Side-chain preferences of a minibinder against a Micrococcales DNA-(apurinic or apyrimidinic site) lyase

The binder covers an arginine-rich surface formed by two separate stretches of the target, a DNA-(apurinic or apyrimidinic site) lyase from Micrococcales. One stretch runs from a strand through a loop into a helix, and the other from a helix through a histidine-bearing loop into a strand. All structures and binding effects described here are computed, not measured.

Target sequence: MPEGDTVMWAAARLNRALLGQRLTRTDLRTPRLATVDLSGRECLPVVTHGKHMLHRLEGGVTIHSHFKMEGRWSLLPAPSTLQGRAAAGAEADVRRAVTAHTTRALLYTPRTLAVGSKLGVLDVLETAREGDVVGHLGPDLLADDWDDGGRGRALDNLRAQPERPVGEALLDQRLVAGLGTFWISEMLWVHRILPWTQLAAMPDGVLEAVLDDARRLMLVSGRTGVQSSTGDARAGQDRYVHARSGMACLRCNDTIRVAMAGDPGRERTLFSCPTCQGGLAPNDDGRPQGVLRERKKTGKRYKG

Starting binder, 76 residues: MTKEEREKLIKELEEALKPYEKVMDKIVDGTAYNPEFRKLFMKVMGLNEEEAERFKKGMHVFHQGVEEIIEELKKM

Predicted starting complex, target first:
């Protein structure tokens, strides 16, 4: 599930592989970028804000990407480095990446091929204009300087909306950036808060604890590449509630529920335990829900 | 366009895109990695090397464009 932790982990891998190398070729496969050629530019740091990735290049140019639901950046050996029989597996991987319809961006350097697959957003802008794509976002939950003002600003943003349900408020990237449905569902379950509880109705100190625990666990995830709220990376053991509707709560054995949260047109699903978290979503009539079929194991980590 | 018409169009485009993806992957792979196929492709299509590369890129761009159209329809 691509959230701020996923993007942070991918950015760290991209930096280790690309920083200081010059692009030898680029292939940007969206209609608006079809004629853009970034060859010759030195790769500067890849930085992140929330779920947004900014690949800075020499000459004040930035490649902006956003993973949305399925996006990723992966790394392959540059084709020019592949020789002999020992390289056959890597050659096949490069061939698949070059030809696949899911590949939206190819960035070649002398040592490395970076492959952007299924990117929900891919754009190129002036580095000086990065504010156009991230300037409206709240403080990044995973920023190095979070404790130097970001935390306080995020709490102020959230508390300025006292009637807003906490689940949808935490999804709002303008209030705090980087959280998605996985970490929100997991953290609200840990703290026994119904996602549809109004912010003003939250017990003192709980909002802070939710943010602090989310940041702590997401930093571990972003550094290790293992997304787990439980501390267990094994498939089926890495979560309490997310994508577990119809299954038993691990704490009380009640049935996990799923319901929509957020504004019309931008609703996202959140998962909760009625017993542990003290009720149902306003839009949940309490009728039996089907078991959510799990299409991807959440204990697997980001492909790179 | 009615809600029902929009939903039908989305479904039809998504279903049609699946077989296109398979054809596209074969053409791009063949022209890049199979010299006999590439020569045939260029002959049949009447393309030189530069035009063949643009054609391959155009297949990707068309695919991404259709996906963007589908996403815009879903937002309506």
């Amino acid at each position: 599930m691509p959230e701020g932790d996923t993007v942070m982990w991918a950015a760290a891998r991209l930096n280790r592989a690309l920083l200081g190398q010059r692009l030898t070729r680029t292939d940007l496969r969206t209609p608006r970028l079809a004629t853009v050629d970034l060859s010759g530019r030195e790769c500067l740091p890849v930085v992140t804000h929330g779920k947004h990735m900014l690949h800075r290049l020499e000459g004040g140019v930035t490649i902006h990407s956003h993973f949305k639901m399925e996006g990723r950046w992966s790394l392959l050996p540059a084709p020019s480095t592949l020789q002999g029989r020992a390289a056959a597996g890597a050659e096949a991987d490069v061939r698949r990446a070059v030809t696949a319809h899911t590949t939206r961006a190819l960035l070649y350097t002398p040592r490395t091929l970076a492959v952007g697959s299924k990117l929900g957003v891919l754009d190129v802008l002036e580095t000086a204009r990065e504010g156009d794509v991230v300037g409206h976002l709240g403080p990044d939950l995973l920023a190095d300087d979070w404790d130097d003002g970001g935390r306080g600003r995020a709490l102020d943003n959230l508390r300025a909306q006292p009637e807003r349900p906490v689940g949808e408020a935490l999804l709002d990237q303008r209030l705090v950036a980087g959280l998605g449905t996985f970490w929100i569902s997991e953290m609200l379950w840990v703290h026994r808060i119904l996602p549809w509880t109004q912010l003003a109705a939250m017990p003192d100190g709980v909002l802070e604890a939710v943010l602090d625990d989310a940041r702590r666990l997401m930093l571990v995830s972003g550094r290790t590449g293992v997304q787990s709220s439980t501390g267990d990376a094994r498939a089926g053991q890495d979560r309490y509630v997310h994508a577990r509707s119809g299954m038993a709560c691990l704490r009380c054995n009640d049935t996990i529920r799923v319901a929509m949260a957020g504004d019309p047109g931008r609703e996202r699903t959140l998962f909760s335990c009625p017993t542990c978290q003290g009720g149902l979503a306003p839009n949940d009539d309490g009728r039996p829900q089907g078991v959510l079929r799990e299409r991807k194991k959440t204990g697997k980590r980001y492909k790179g | 366009m009615t809600k029902e018409e929009r939903e039908k169009l989305i479904k039809e485009l998504e279903e049609a895109l699946k077989p296109y993806e398979k054809v596209m992957d074969k053409i791009v792979d063949g022209t890049a990695y199979n010299p006999e196929f590439r020569k045939l492709f260029m002959k049949v299509m009447g393309l030189n090397e530069e035009e063949a590369e643009r054609f391959k890129k155009g297949m990707h761009v068309f695919h991404q464009g259709v996906e963007e159209i589908i996403e815009e329809l879903k937002k309506m």

Binder helix 1 lies against target Arg95, Thr99 and His101. Helix 3 faces the target segment from Asp27 to Ala34 and also reaches His101 and Arg104. Each design adds binder mutations to the current lead, initially the starting sequence, and is compared with that lead.

1. D25S leaves predicted affinity about the same. In helix 1, binder Asp25 rests against target His101 and hydrogen-bonds to both its backbone and its side chain. The shorter serine only grazes target Thr99, and binder Glu21 also loses its hydrogen bond to His101. These bonds appear dispensable here, although a new contact between binder Val61 and target Ala34 may compensate. Asp25 is retained.

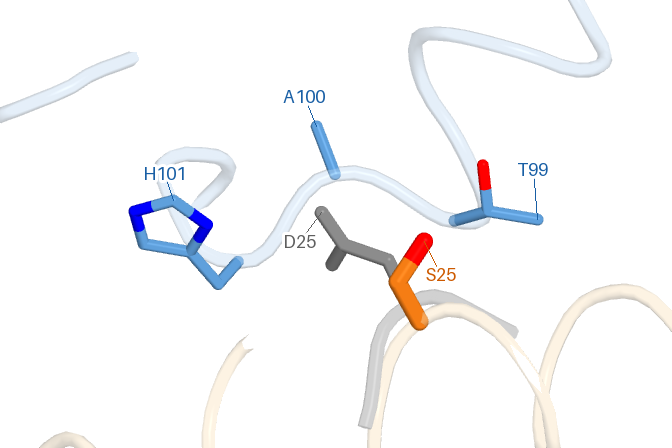
D25S, with the old side chain in gray, the new one in orange, and target Thr99, Ala100 and His101 in blue. These views use one predicted model apiece and draw its polar contacts as dashes; only those that persist from model to model count as bonds in the text.

2. With E67Q, predicted affinity is essentially unchanged. Binder Glu67 in helix 3 forms a salt bridge with target Arg104, whereas the neutral glutamine makes no lasting contact. The ion pair may contribute little overall, as is common when water competes for both charges. The current lead keeps Glu67.

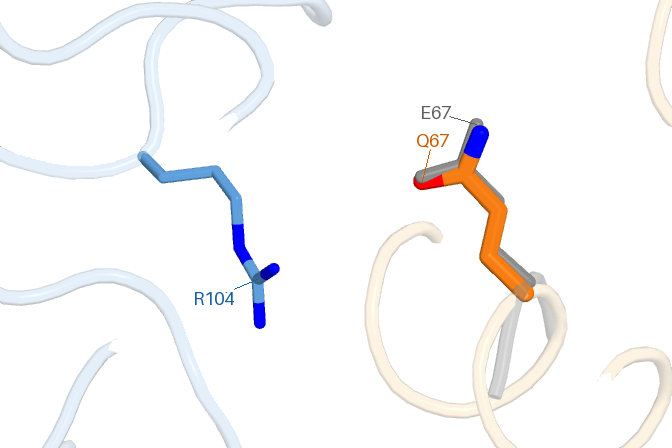
E67Q beside target Arg104.

3. H60T decreases predicted affinity. Binder His60 in helix 3 lies against target Arg29 and hydrogen-bonds to it. A short, branched threonine plausibly cannot reach as far, but the mutant complex is not modelled reliably, so this explanation is tentative. His60 stays.

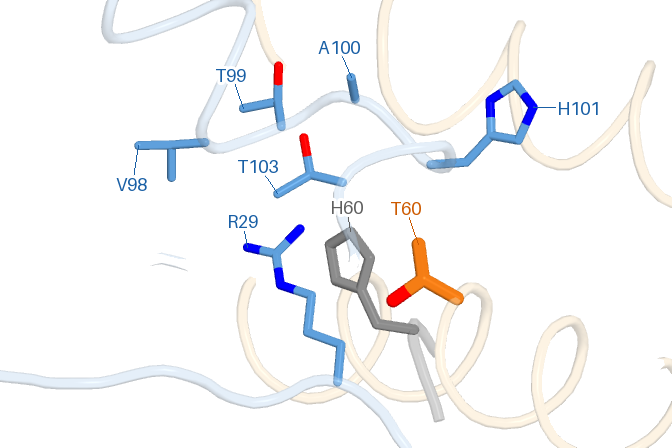
H60T with target Arg29, Thr103 and the stretch from Val98 to His101.

4. Q64S produces a large increase in predicted affinity. Binder Gln64 in helix 3 touches target Arg29 and Arg104 and hydrogen-bonds to the latter, while serine keeps only the packing against Arg104. The contacts alone do not explain the gain. One possibility is that glutamine crowds the two arginines and a small residue lets them settle more comfortably. This design becomes the current lead.

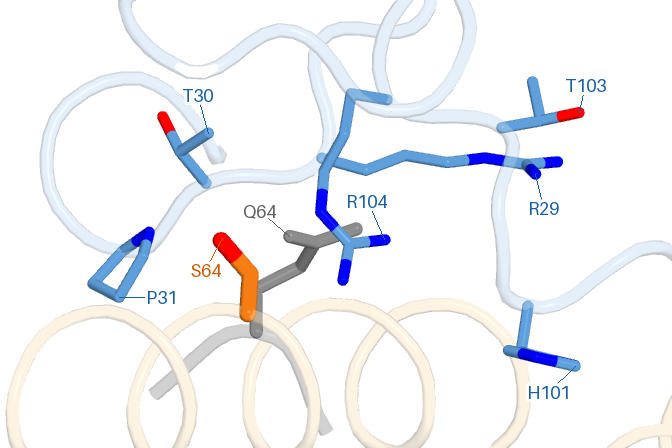
Q64S among target residues including Arg29, Pro31, His101 and Arg104.

5. Together, M24L and V28S increase predicted affinity. Both helix 1 positions keep their partners, with binder Leu24 against target His101 and binder Ser28 against target Thr99. Leucine has less flexibility to lose on binding than methionine, and serine offers a hydroxyl that bonds to the Thr99 backbone in models of later leads. Either could help, but neither mutation is tested alone. Both are carried forward.

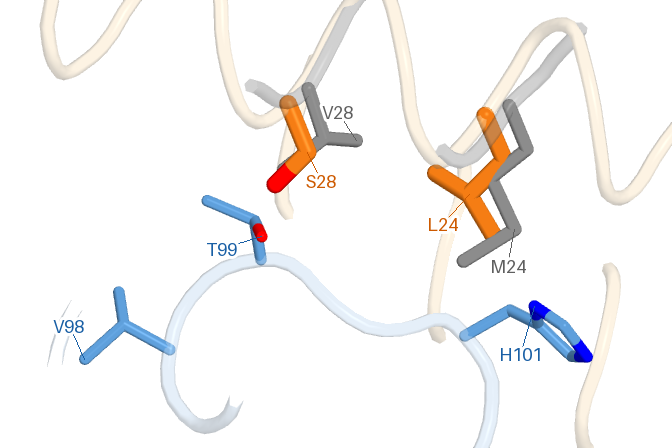
M24L and V28S with target Val98, Thr99 and His101.

6. Combining D25Y and K57H has no appreciable effect on predicted affinity. Binder Tyr25 gives up the bonds to target His101 and leans on Thr99. In helix 3, binder Lys57 forms a salt bridge with target Asp27 and hydrogen-bonds to the backbone of Leu28 and Ala34. Histidine keeps the Ala34 bond, hydrogen-bonds to Asp27 and touches Arg29. Target Arg25 also gains a salt bridge with binder Glu53 but comes near the like charge of binder Lys56. Gains and losses may cancel, and neither mutation is kept.

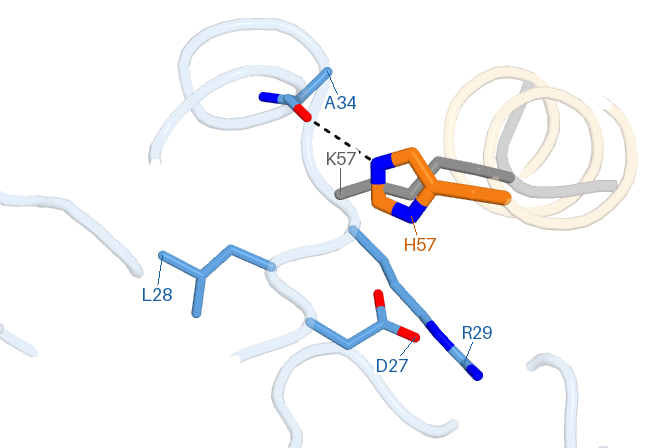
K57H with target Asp27, Leu28, Arg29 and Ala34.

7. D25K decreases predicted affinity sharply. Binder Lys25 abandons target His101 to touch and hydrogen-bond with Thr99, while binder Asp29 and Tyr33 lose their packing against that threonine. Loss of the His101 bonds is unlikely to be the whole cause, since the serine and tyrosine designs lose them too. More probably, replacing a negative charge with a positive one is costly on this arginine-rich surface. The current lead stands.

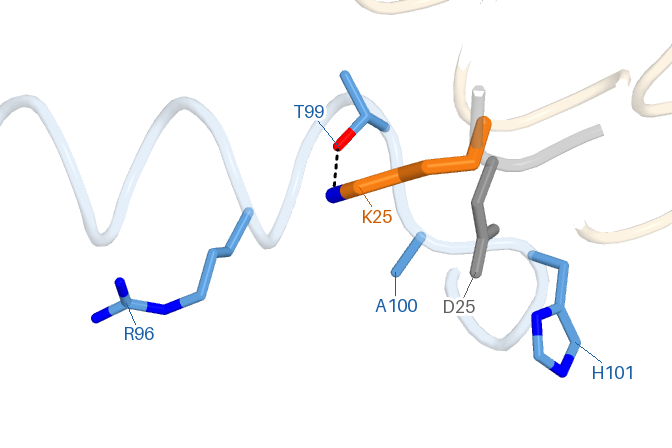
D25K near target Arg96, Thr99, Ala100 and His101.

8. With K57M, predicted affinity decreases. Methionine lies along target Asp27 and Arg29, but it lacks the ammonium group through which binder Lys57 pairs with Asp27 and bonds to the target backbone. Since the design containing His57 retains some polar bonds and holds level, this site appears to favor a hydrogen-bond donor over packing alone. Lys57 is retained.

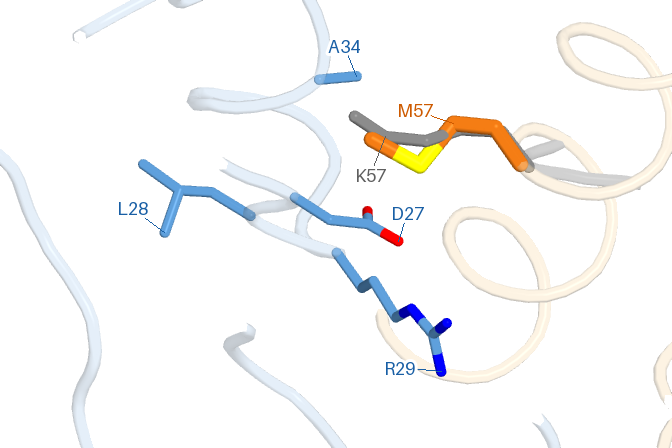
K57M alongside target Asp27, Leu28, Arg29 and Ala34.

9. K56V increases predicted affinity. Neither lysine nor valine at this helix 3 position makes a persistent target contact. Binder Val61 gains packing against target Ala34, but that also occurs in designs that do not improve, so the contacts leave the result unexplained. Removing a positive charge near a basic surface may help, consistent with the approach of binder Lys56 to target Arg25 in design 6. Val56 enters the current lead.

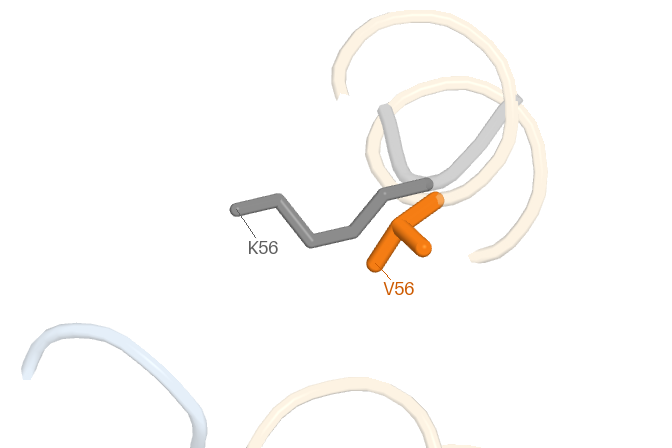
K56V, with no target residue close enough to be drawn.

10. S28H leaves predicted affinity roughly where it is. Binder Ser28 touches target Thr99 and hydrogen-bonds to its backbone. Histidine loses the bond but spreads across both Val98 and Thr99, which suggests an even exchange of a polar interaction for broader packing. Ser28 stays.

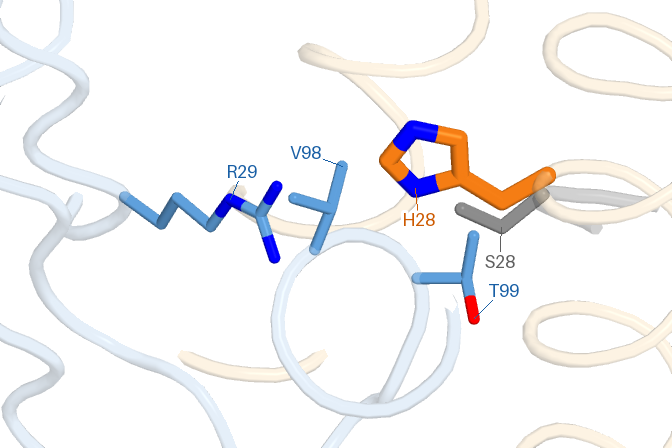
S28H with target Arg29, Val98 and Thr99.

11. At the same position, S28Y brings a decrease in predicted affinity. Like histidine, tyrosine covers target Val98 and Thr99 without the backbone bond, and it also hydrogen-bonds to target Arg29. Binder Glu53 and His60 gain polar contacts, while binder Tyr33 loses its packing against Thr99. The added contacts evidently do not pay, perhaps because the larger ring disturbs its neighbors. The mutation is dropped.

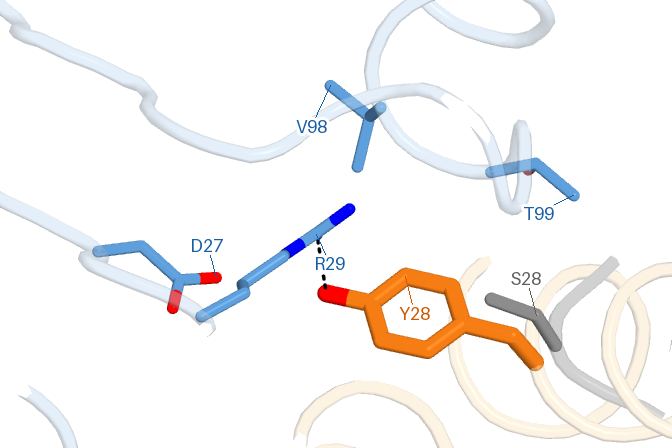
S28Y with target Asp27, Arg29, Val98 and Thr99.

12. E15S makes little difference to predicted affinity. Binder Glu15 in helix 1 has no stable contact with the target, and serine acquires none, as expected for a position outside the interface. The current lead is unchanged.

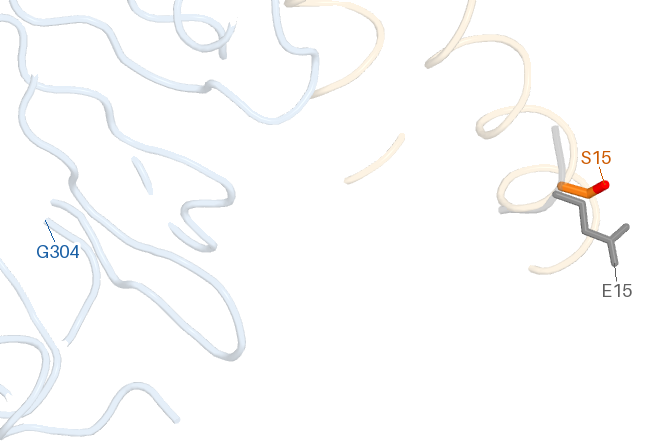
E15S with target Gly304.

13. With E15D, predicted affinity holds steady. Aspartate keeps the negative charge on a shorter side chain and likewise finds no regular target partner. Taken with the serine result, this suggests that binder position 15 tolerates both shortening and loss of charge. Glu15 remains.

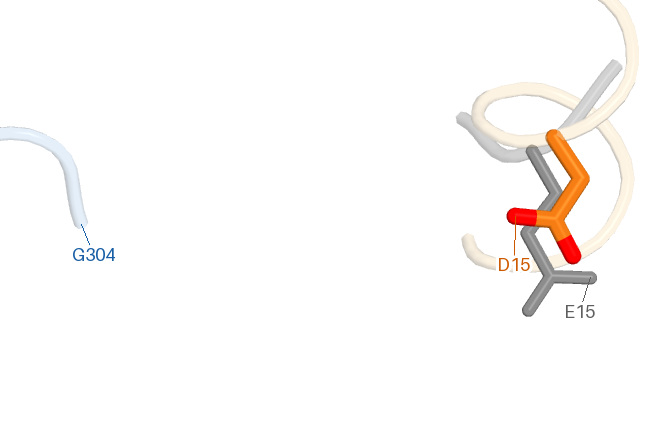
E15D with target Gly304.

14. E21Q yields about the same predicted affinity. Binder Glu21 in helix 1 sits against target His101, and the similarly shaped glutamine does too, so this contact does not seem to need a charge. A hydrogen bond between binder His63 and target Arg104 disappears at no evident cost. Glu21 is kept.

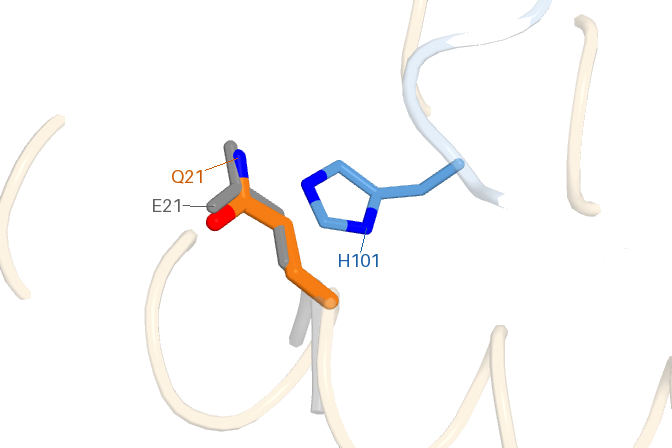
E21Q beside target His101.

15. The pair E21D and D25E decreases predicted affinity. Both binder residues still touch target His101: Asp21 adds a hydrogen bond to it, and Glu25 preserves the existing bonds while also reaching Ala100. Elsewhere, binder His60 gains a bond to target Arg29, and binder Ser28 loses its bond to the Thr99 backbone. Exchanging the lengths of the two acids may strain the seating of helix 1, but their effects cannot be separated. Neither is adopted.

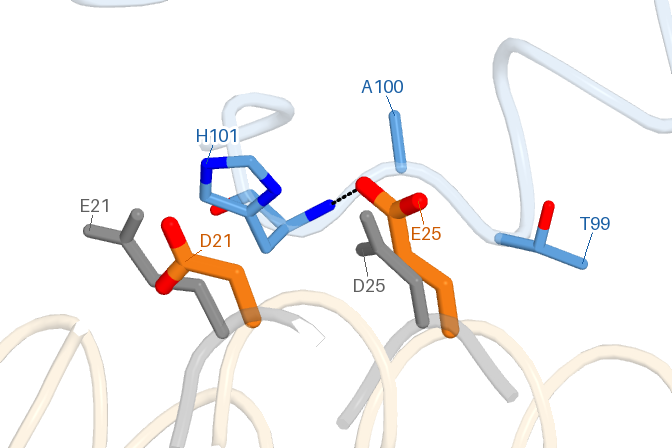
E21D and D25E with target Thr99, Ala100 and His101.

16. When E21Y is combined with E67D, predicted affinity decreases. Binder Tyr21 still meets target His101, and binder Asp67 still pairs with target Arg104. Binder His63 trades its bond to Arg104 for one to the His101 backbone, and binder Ser64 gains one to the backbone of target Arg29. These contacts show no clear cause, and the bulkier ring, the shorter acid or both could be responsible. The current lead is retained.

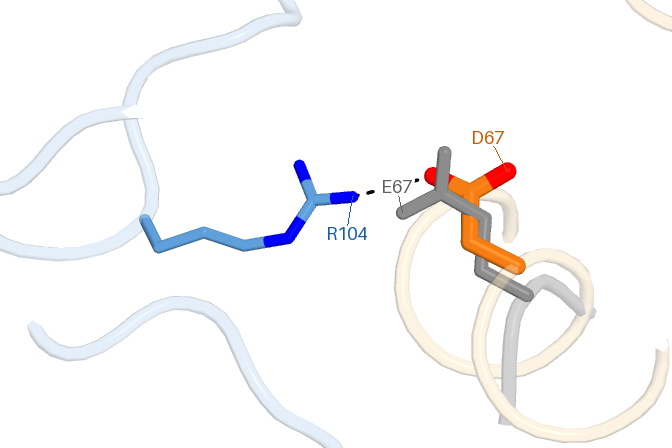
E67D beside target Arg104.

The best overall is design 9, which carries M24L, V28S, K56V and Q64S. Its interface is modelled with confidence, and its predicted affinity is far higher than that of the starting binder.

Final sequence: MTKEEREKLIKELEEALKPYEKVLDKISDGTAYNPEFRKLFMKVMGLNEEEAERFVKGMHVFHSGVEEIIEELKKM

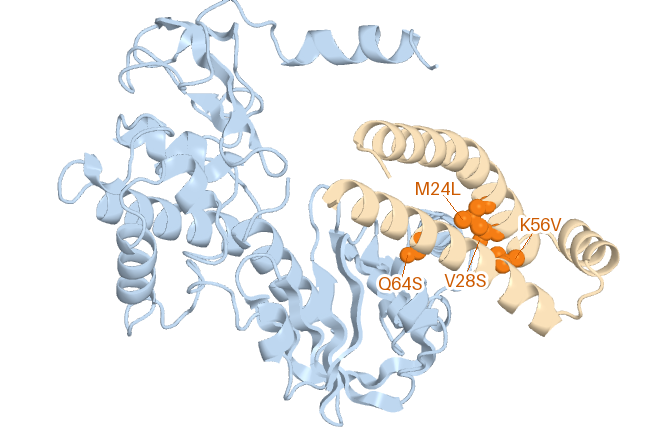
The whole final complex, with the target in pale blue, the binder in pale orange and the side chains changed by M24L, V28S, K56V and Q64S as orange spheres.

The predictions favor a binder that meets this basic surface with two helices and little unpaired positive charge. On helix 3, the clearest preference is for a small serine over glutamine at position 64, beside target Arg104. They also favor histidine over threonine at 60, against target Arg29, and a donor such as lysine over methionine at 57, facing target Asp27 and the nearby backbone. At position 56, which has no steady partner, valine is preferred to lysine. Binder Val61 and His63 add packing against target Pro31 and His101, respectively, although neither is varied.

On helix 1, the predictions favor Leu24 and Ser28 as a pair, against target His101 and Thr99, while the unvaried Asp29 and Tyr33 engage target Arg95. Lysine at 25 is the mutation most to be avoided, and tyrosine at 28 and the pairs E21D with D25E and E21Y with E67D are also disfavored. The binder's acids at 15, 21, 25 and 67 each tolerate a neutral polar replacement made singly, so a modelled hydrogen bond or salt bridge is not in itself evidence that a residue adds predicted affinity.